# Side-chain swaps in a minibinder against a YqcC-like domain-containing protein

The target is a YqcC-like domain-containing protein.

Target sequence: MSEKARHLDQVTDGLLQIEIELRQLGVWQTESLPPEAFQSTQPFCLDTMDFTQWLQFVFLEKMKALVEAGHALPEASGIAPMAEEHFRGREQSGRELISALEEMDRLLSSGGR

Starting binder sequence: MSRIERIVYEFLEILEEAAGKGNEEARRVVEEIKRKIEEFRRKGISSPEAYYELLLEMAKVIERLMFGKELANQ

Co-folded model of the target and the binder:
Amino acid sequence: MSEKARHLDQVTDGLLQIEIELRQLGVWQTESLPPEAFQSTQPFCLDTMDFTQWLQFVFLEKMKALVEAGHALPEASGIAPMAEEHFRGREQSGRELISALEEMDRLLSSGGR
Amino acid sequence: MSRIERIVYEFLEILEEAAGKGNEEARRVVEEIKRKIEEFRRKGISSPEAYYELLLEMAKVIERLMFGKELANQ
């Protein structure tokens, strides 16, 4: 039971939790995005997709690929503050999703301990 | 302090950690953002819009720290 194996399990569980929260919010899409959406030069694809689409189609996909390939995981993450800004002024609070993203930011930022 | 300004400081902490580990891009953006914050304070600038511009600049670097520069479009 290595600390790296435990870290990988925690990250994997966190990815699942983020998907669950996206589904609970009703924003998980079955439709893919057009290829142009993935060609943004702005952070978080702000000019071509919504933040929750970025989570679903970019963040989760890249993280799952890193986990499956056994590649090094990111050691820095700042996703939760962007989620807080996304939900500012919206009817849905997004608190559960934000909490899951805060945990992910914590896990990734501490991953090289 | 506005919510956007708070997020800017949260991003600074992330970037300062990366700079301390030797990341040159993070070091440069931290210096630039701190200089701009100092200027904002001297001029009495406190609008969320001004700080949002800083946040976007920092977000580009944070995303590159997370996934590398392969996200750049061609």
């Amino acid at each position: 039971m290595s600390e790296k194996a435990r870290h990988l399990d925690q990250v994997t569980d966190g990815l699942l939790q983020i998907e669950i929260e996206l589904r609970q919010l009703g924003v998980w899409q079955t439709e893919s995005l057009p290829p142009e959406a993935f060609q943004s030069t702005q952070p978080f694809c702000l000019d071509t997709m919504d933040f929750t689409q970025w989570l679903q189609f970019v963040f989760l996909e890249k993280m799952k690929a890193l986990v499956e390939a056994g590649h090094a995981l990111p050691e820095a993450s700042g996703i939760a503050p962007m989620a807080e800004e996304h939900f500012r002024g919206r009817e849905q609070s997004g608190r559960e999703l934000i909490s899951a993203l805060e945990e992910m930011d914590r896990l990734l930022s501490s991953g090289g301990r | 302090m506005s919510r956007i300004e708070r997020i800017v400081y949260e991003f600074l902490e992330i970037l300062e950690e990366a700079a301390g580990k030797g990341n040159e891009e993070a070091r440069r953006v931290v210096e630039e953002i701190k200089r701009k914050i100092e200027e904002f304070r001297r001029k009495g600038i406190s609008s969320p819009e001004a700080y949002y511009e800083l946040l976007l600049e920092m977000a580009k670097v944070i995303e590159r720290l997370m996934f590398g520069k392969e996200l750049a479009n061609q």

All structures and binding effects here are computed, and however plausible, none has been measured.

## Arg6Lys/Ile62Leu

The starting design is our first reference, the best design so far, on which each mutant is built and judged. Its Arg6, in helix 1, forms a salt bridge with target Glu84, while its Ile62, in helix 3, grazes target Gly78.

Swapping in lysine and leucine leaves predicted binding about the same, so the reference stays. Lys6 loses the bridge, Leu62 settles against Gly78, and binder Glu70 pairs with target Lys62. Losses and gains may cancel.

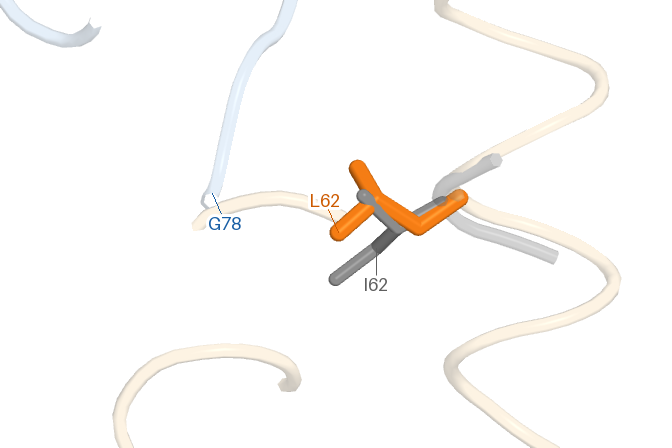
Ile62Leu beside target Gly78, with the old side chain gray, the new one orange and the target's residues blue. Throughout, dashed lines are the polar contacts of just the one model drawn; the discussion ignores those that don't recur across predictions.

## Arg3Glu

Binder Arg3 lies against target Arg88, bringing positive charges together. Glutamate reverses the binder's charge here.

The mutant is expected to bind about as well as the reference and is not kept. Glu3 still touches Arg88 but sits near target Glu84, perhaps trading one repulsion for another.

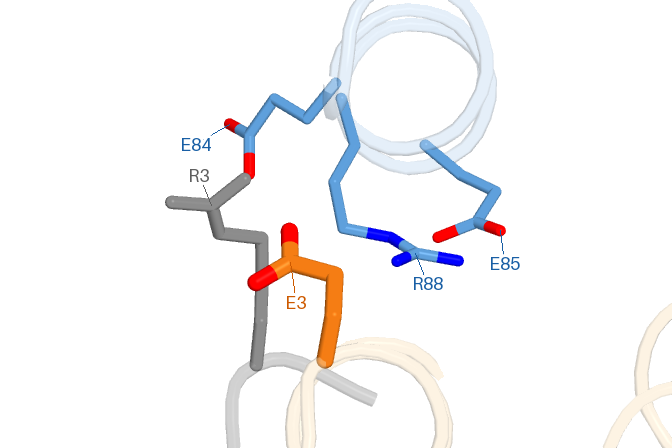
Arg3Glu with target Glu84, Glu85 and Arg88.

## Ile14Glu

Ile14, on binder helix 1, brushes the target loop of Ala76, Ser77 and Gly78. This swap makes it acidic.

The result is a poorer predicted binder and is dropped. Glu14 hydrogen-bonds to target Ser109, but that may not repay the cost of drawing a negative charge partly out of water.

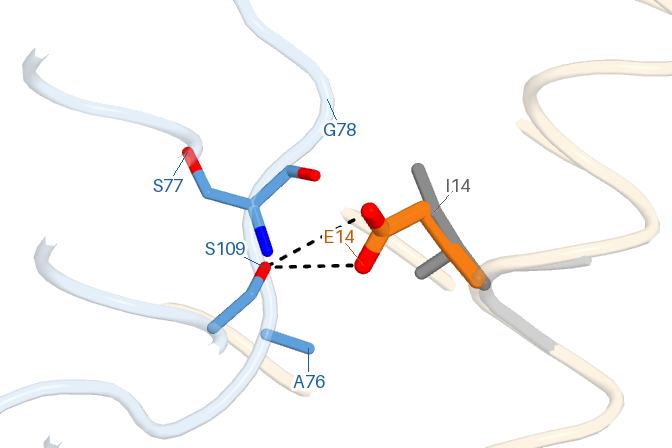
Ile14Glu with target Ala76, Ser77, Gly78 and Ser109.

## Phe11Met/Met58Gln

Binder Phe11 rests its ring on target Gly78, Pro81 and Met82, whereas binder Met58 has no lasting contact with the target. The first becomes a flexible methionine, the second a polar glutamine.

This mutant is expected to be a much stronger binder and becomes the reference. Met11 touches Pro81, and Gln58 stays off the target. Along binder helix 1, Ile7 now meets target Glu84, Ile14 meets target Pro81, and Lys21 hydrogen-bonds to the backbone of target Ser109. Removing the ring may let the helix seat better, though neither swap can be credited alone.

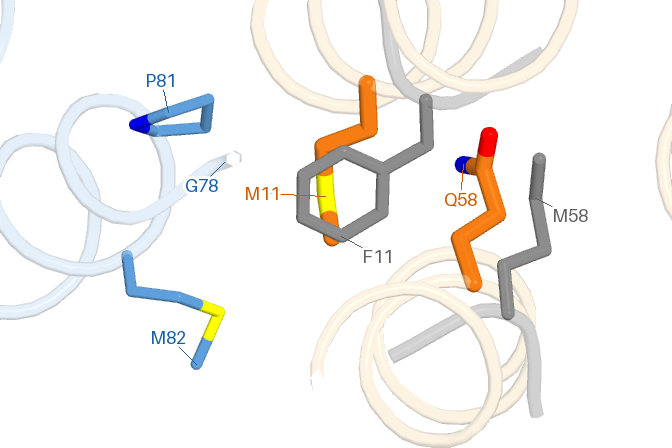
Phe11Met/Met58Gln with target Gly78, Pro81 and Met82.

## Glu17Asp

Binder Glu17 only just reaches target Ser109. Aspartate keeps the charge on a shorter side chain.

Predicted binding is essentially unchanged, and the reference stands. Asp17 makes no persistent contact, suggesting that the original touch matters little.

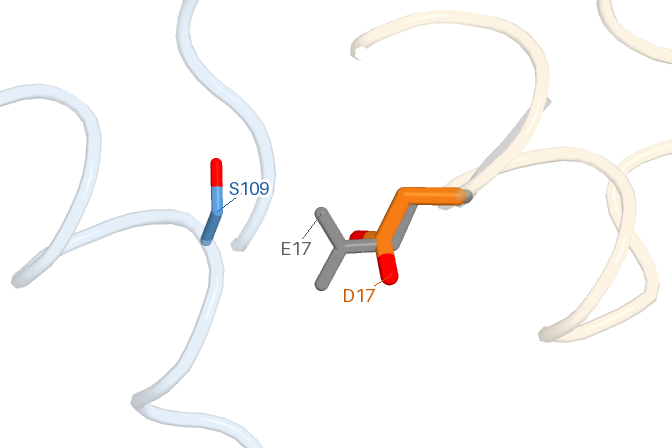
Glu17Asp near target Ser109.

## Met11Ile/Ile14Lys

Binder Met11 and Ile14 both lean on target Pro81, and Ile14 also meets target Gly78. The swaps put a branched side chain at 11 and a positive charge at 14.

Together they give a much poorer predicted binder, which is discarded. Ile11 retains Pro81, while Lys14 merely skims target Ser77, Gly78 and Asp105. The stiffer isoleucine may hinder seating, or the lysine may fit badly beside it; this pair cannot separate the two.

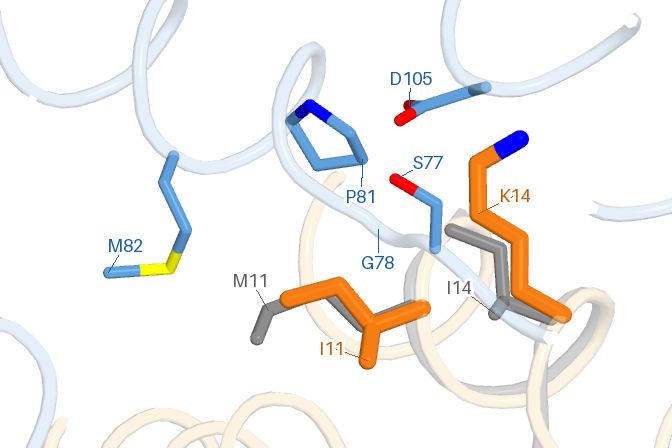
Met11Ile/Ile14Lys with target Ser77, Gly78, Pro81, Met82 and Asp105.

## Glu10Lys/Ile62Leu

Binder Glu10 sits near another acid, target Glu84, and binder Ile62 rests on target Gly78. One swap reverses a charge and the other moves a branch point.

The mutant is a comparable predicted binder, so neither is retained. Lys10 forms a salt bridge with Glu84, Leu62 adds target Ser77, and binder Met11 moves from target Pro81 to Met82. An attractive new pairing need not bring a net gain.

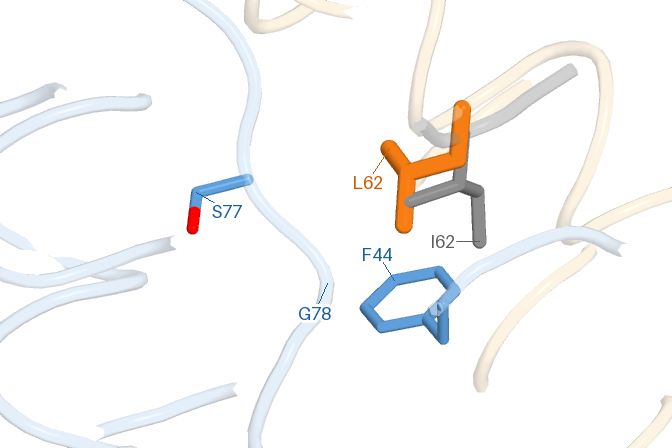
Ile62Leu with target Phe44, Ser77 and Gly78.

## Met11Trp

Binder Met11, which lies against target Pro81, becomes the largest aromatic residue.

We expect a much weaker binder, and methionine stays. Trp11 reaches target Phe44 and Met82 and hydrogen-bonds to the backbone of target Gly78. However, binder Ile7, Ile14 and Tyr52 lose contact with target Glu84, Pro81 and Glu85, respectively. The bulky ring probably gains its own contacts by displacing those of its neighbours.

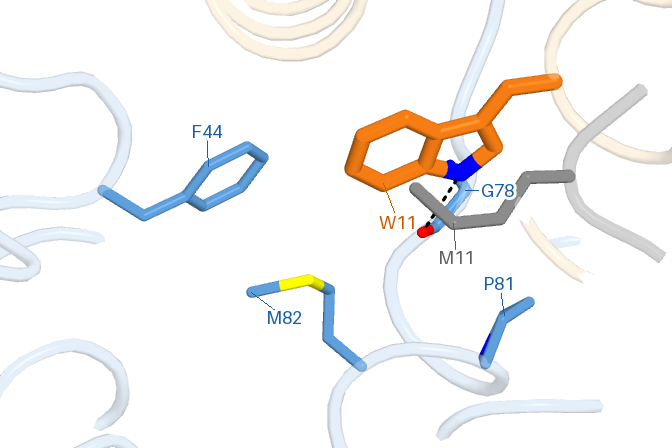
Met11Trp with target Phe44, Gly78, Pro81 and Met82.

## Glu10Lys/Pro48Asp

Binder Glu10, still beside target Glu84, again becomes lysine. Pro48, in binder helix 3 and without a regular target partner, becomes aspartate.

This is a better predicted binder and takes over as the reference. Lys10 lies along Glu84 in a salt bridge, Asp48 pairs with target Arg88, and binder Ile4 also meets that arginine. Better charge matching is the likely reason, although the share of each swap is unresolved.

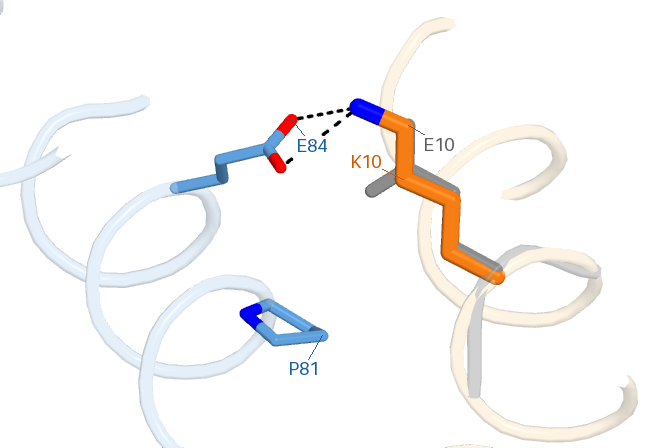
Glu10Lys with target Pro81 and Glu84.

## Ile7Ala/Tyr52Arg

Binder Ile7 spans target Pro81, Glu84 and Glu85, and binder Tyr52 also covers Glu85. The swaps shrink the first and make the second positive.

The mutant is expected to be a much weaker binder and is set aside. Arg52 forms a salt bridge with Glu85, but Ala7 reaches only Pro81. Lost packing plausibly outweighs the new charge pair, with either swap possibly contributing.

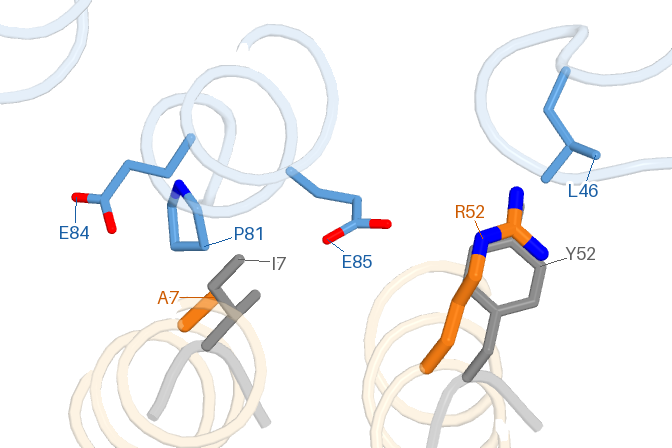
Ile7Ala/Tyr52Arg with target Leu46, Pro81, Glu84 and Glu85.

## Leu55Ser/Ile62Leu

On binder helix 3, Leu55 nestles against target Met82 and Glu85, and Ile62 against target Gly78. They become serine and leucine.

A much poorer predicted binder results, leaving the reference in place. Ser55 no longer holds the target, while Leu62 keeps Gly78. Since Ile62Leu also appears in two neutral mutants, losing the hydrophobic bulk at 55 is the likelier cause.

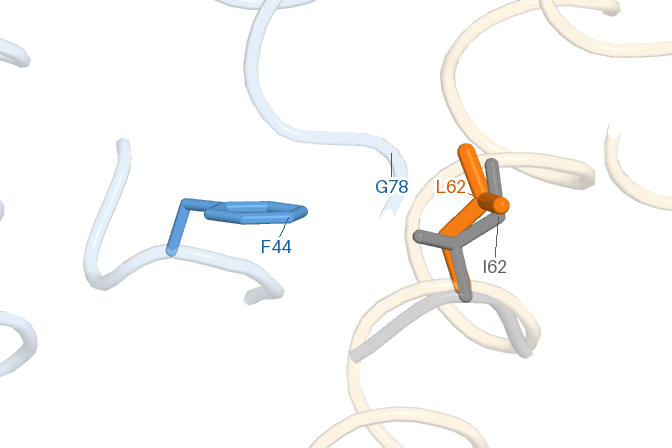
Ile62Leu with target Phe44 and Gly78.

## Asp48Pro/Lys60Arg

Binder Asp48, paired with target Arg88, returns to proline. Binder Lys60, which touches target Pro43, becomes arginine.

Expected binding hardly moves, and the reference keeps Asp48 and Lys60. Arg60 preserves the Pro43 contact, while Arg88 loses both its bridge and its contact with binder Ile4. That bridge may be dispensable, unless Arg60 compensates.

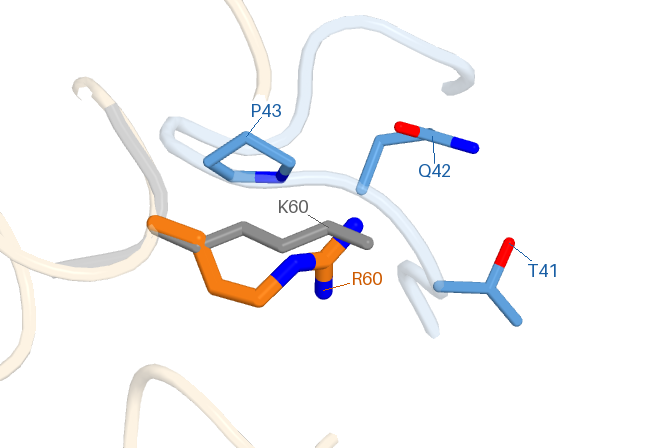
Lys60Arg with target Thr41, Gln42 and Pro43.

## Val29Ile

Val29, on binder helix 2, makes no sustained target contact. Isoleucine adds one carbon.

The mutant is a similar predicted binder and is not carried forward. Ile29 also stays clear of the target, so this conservative swap probably leaves the interface undisturbed.

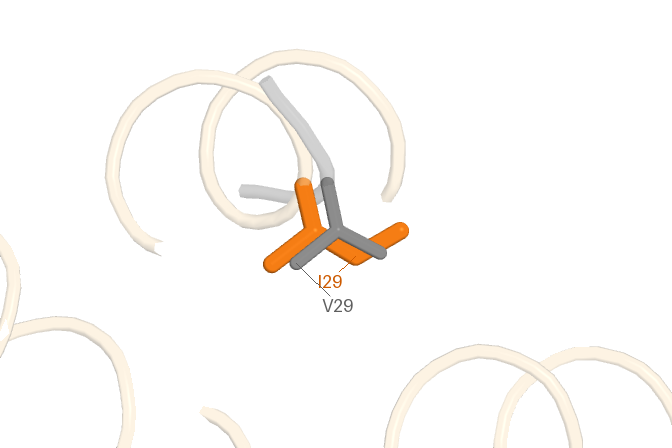
Val29Ile, with no target residue near enough to draw.

## Glu63His/Leu65Phe

Binder Glu63 lies against target Pro43 and Phe44 and hydrogen-bonds to the Phe44 backbone. Binder Leu65 touches target Ala76. Both now receive rings.

This pair is expected to make a much weaker binder and is rejected. His63 bonds to the backbone of target Gln42 instead, and Phe65 moves onto target Leu66, Leu73 and Pro74. The whole binder shifts, parting its Asp48 from target Arg88 and its Ala59 from target Met82. Either ring could be forcing the less favorable placement.

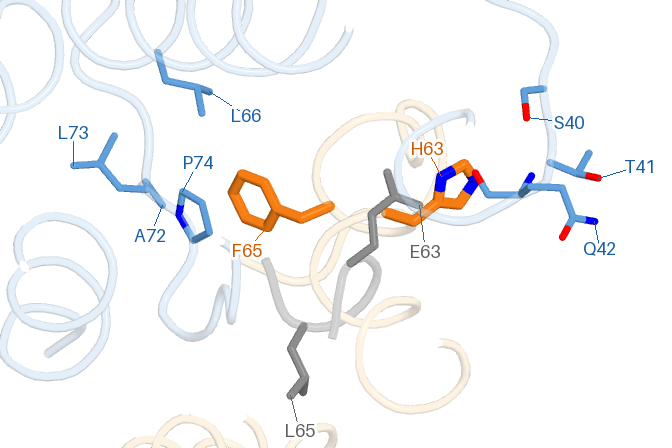
Glu63His/Leu65Phe with target residues including Thr41, Gln42, Leu66, Leu73 and Pro74.

## Ile7Lys

Binder Ile7 contacts target Pro81 and the acids Glu84 and Glu85. Lysine brings a positive charge to this patch.

The mutant is a much poorer predicted binder, so isoleucine remains. Lys7 forms a salt bridge with Glu85 but leaves Pro81, as does binder Ile14, and binder Ile62 loses target Gly78. Read alongside the alanine mutant, this suggests that position 7 needs hydrophobic bulk despite the nearby acids.

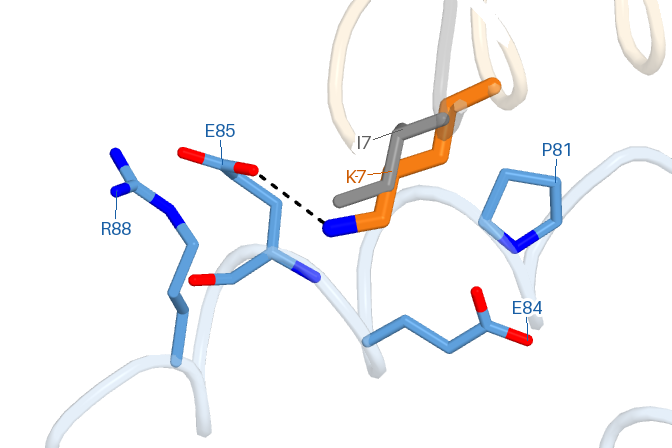
Ile7Lys with target Pro81, Glu84, Glu85 and Arg88.

## Ile14Lys

Binder Ile14 rests on target Pro81. This time it becomes lysine with binder Met11 left in place.

The mutant is expected to be a stronger binder and becomes the reference. Lys14 lies against target Gly78, Pro81 and Asp105. Met11 adds target Gly78 and Met82, and binder Lys21 hydrogen-bonds to the backbone of target Glu75.

Lysine's carbon chain probably preserves packing while its charge suits nearby Asp105, which would also fit the poorer prediction for glutamate. The Met11Ile/Ile14Lys result now points toward Ile11, although that mutant also differs at binder positions 10 and 48.

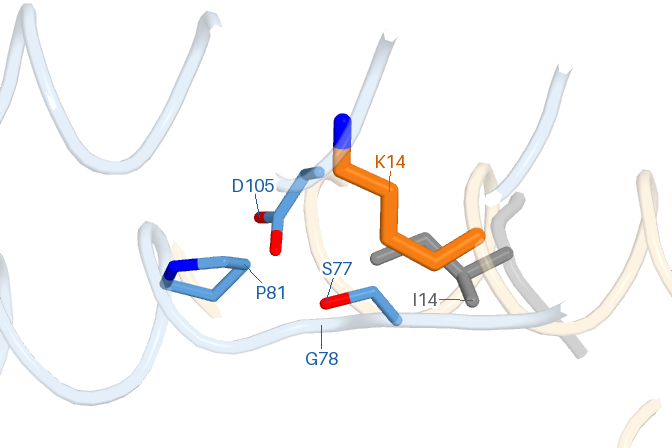
Ile14Lys with target Ser77, Gly78, Pro81 and Asp105.

## The final design: Glu10Lys/Phe11Met/Ile14Lys/Pro48Asp/Met58Gln

The best design overall carries these five swaps. It is a much better predicted binder than the start, and its interface is modelled with confidence.

Final binder sequence: MSRIERIVYKMLEKLEEAAGKGNEEARRVVEEIKRKIEEFRRKGISSDEAYYELLLEQAKVIERLMFGKELANQ

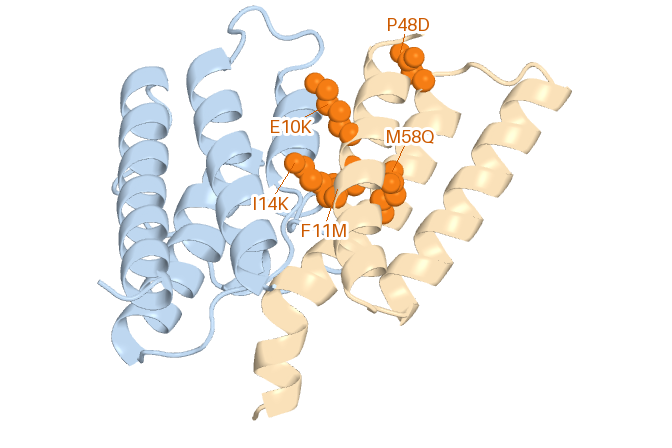
The final complex, with the target pale blue, the binder pale orange and the side chains that differ from the start as orange spheres.

## What the predictions favor for this target

The predictions favor close hydrophobic packing around target Pro81 and Met82, supplied by binder Ile7, Met11 and Leu55. Positions 7 and 55 appear to need sizeable aliphatic side chains. Position 11 seems to prefer a flexible, unbranched one, although methionine's gain is seen only together with binder Gln58.

Around that centre, they favor matching charges: binder Lys10 by target Glu84, binder Lys14 near target Asp105 and, less certainly, binder Asp48 by target Arg88.

Along binder helix 3, they favor keeping Glu63 at the target's Pro43–Phe44 loop and Leu65 on target Ala76. Binder Met66 and Phe67 cover target Phe59, though no swap tests them.

The changes to avoid in the binder are a bulky ring at 11, an acid at 14, lysine at 7 and paired rings at 63 and 65. Small residues at 7 or 55 and isoleucine at 11 are probably unfavorable too. Above all, in these models a new salt bridge or hydrogen bond does not make up for disrupted central packing.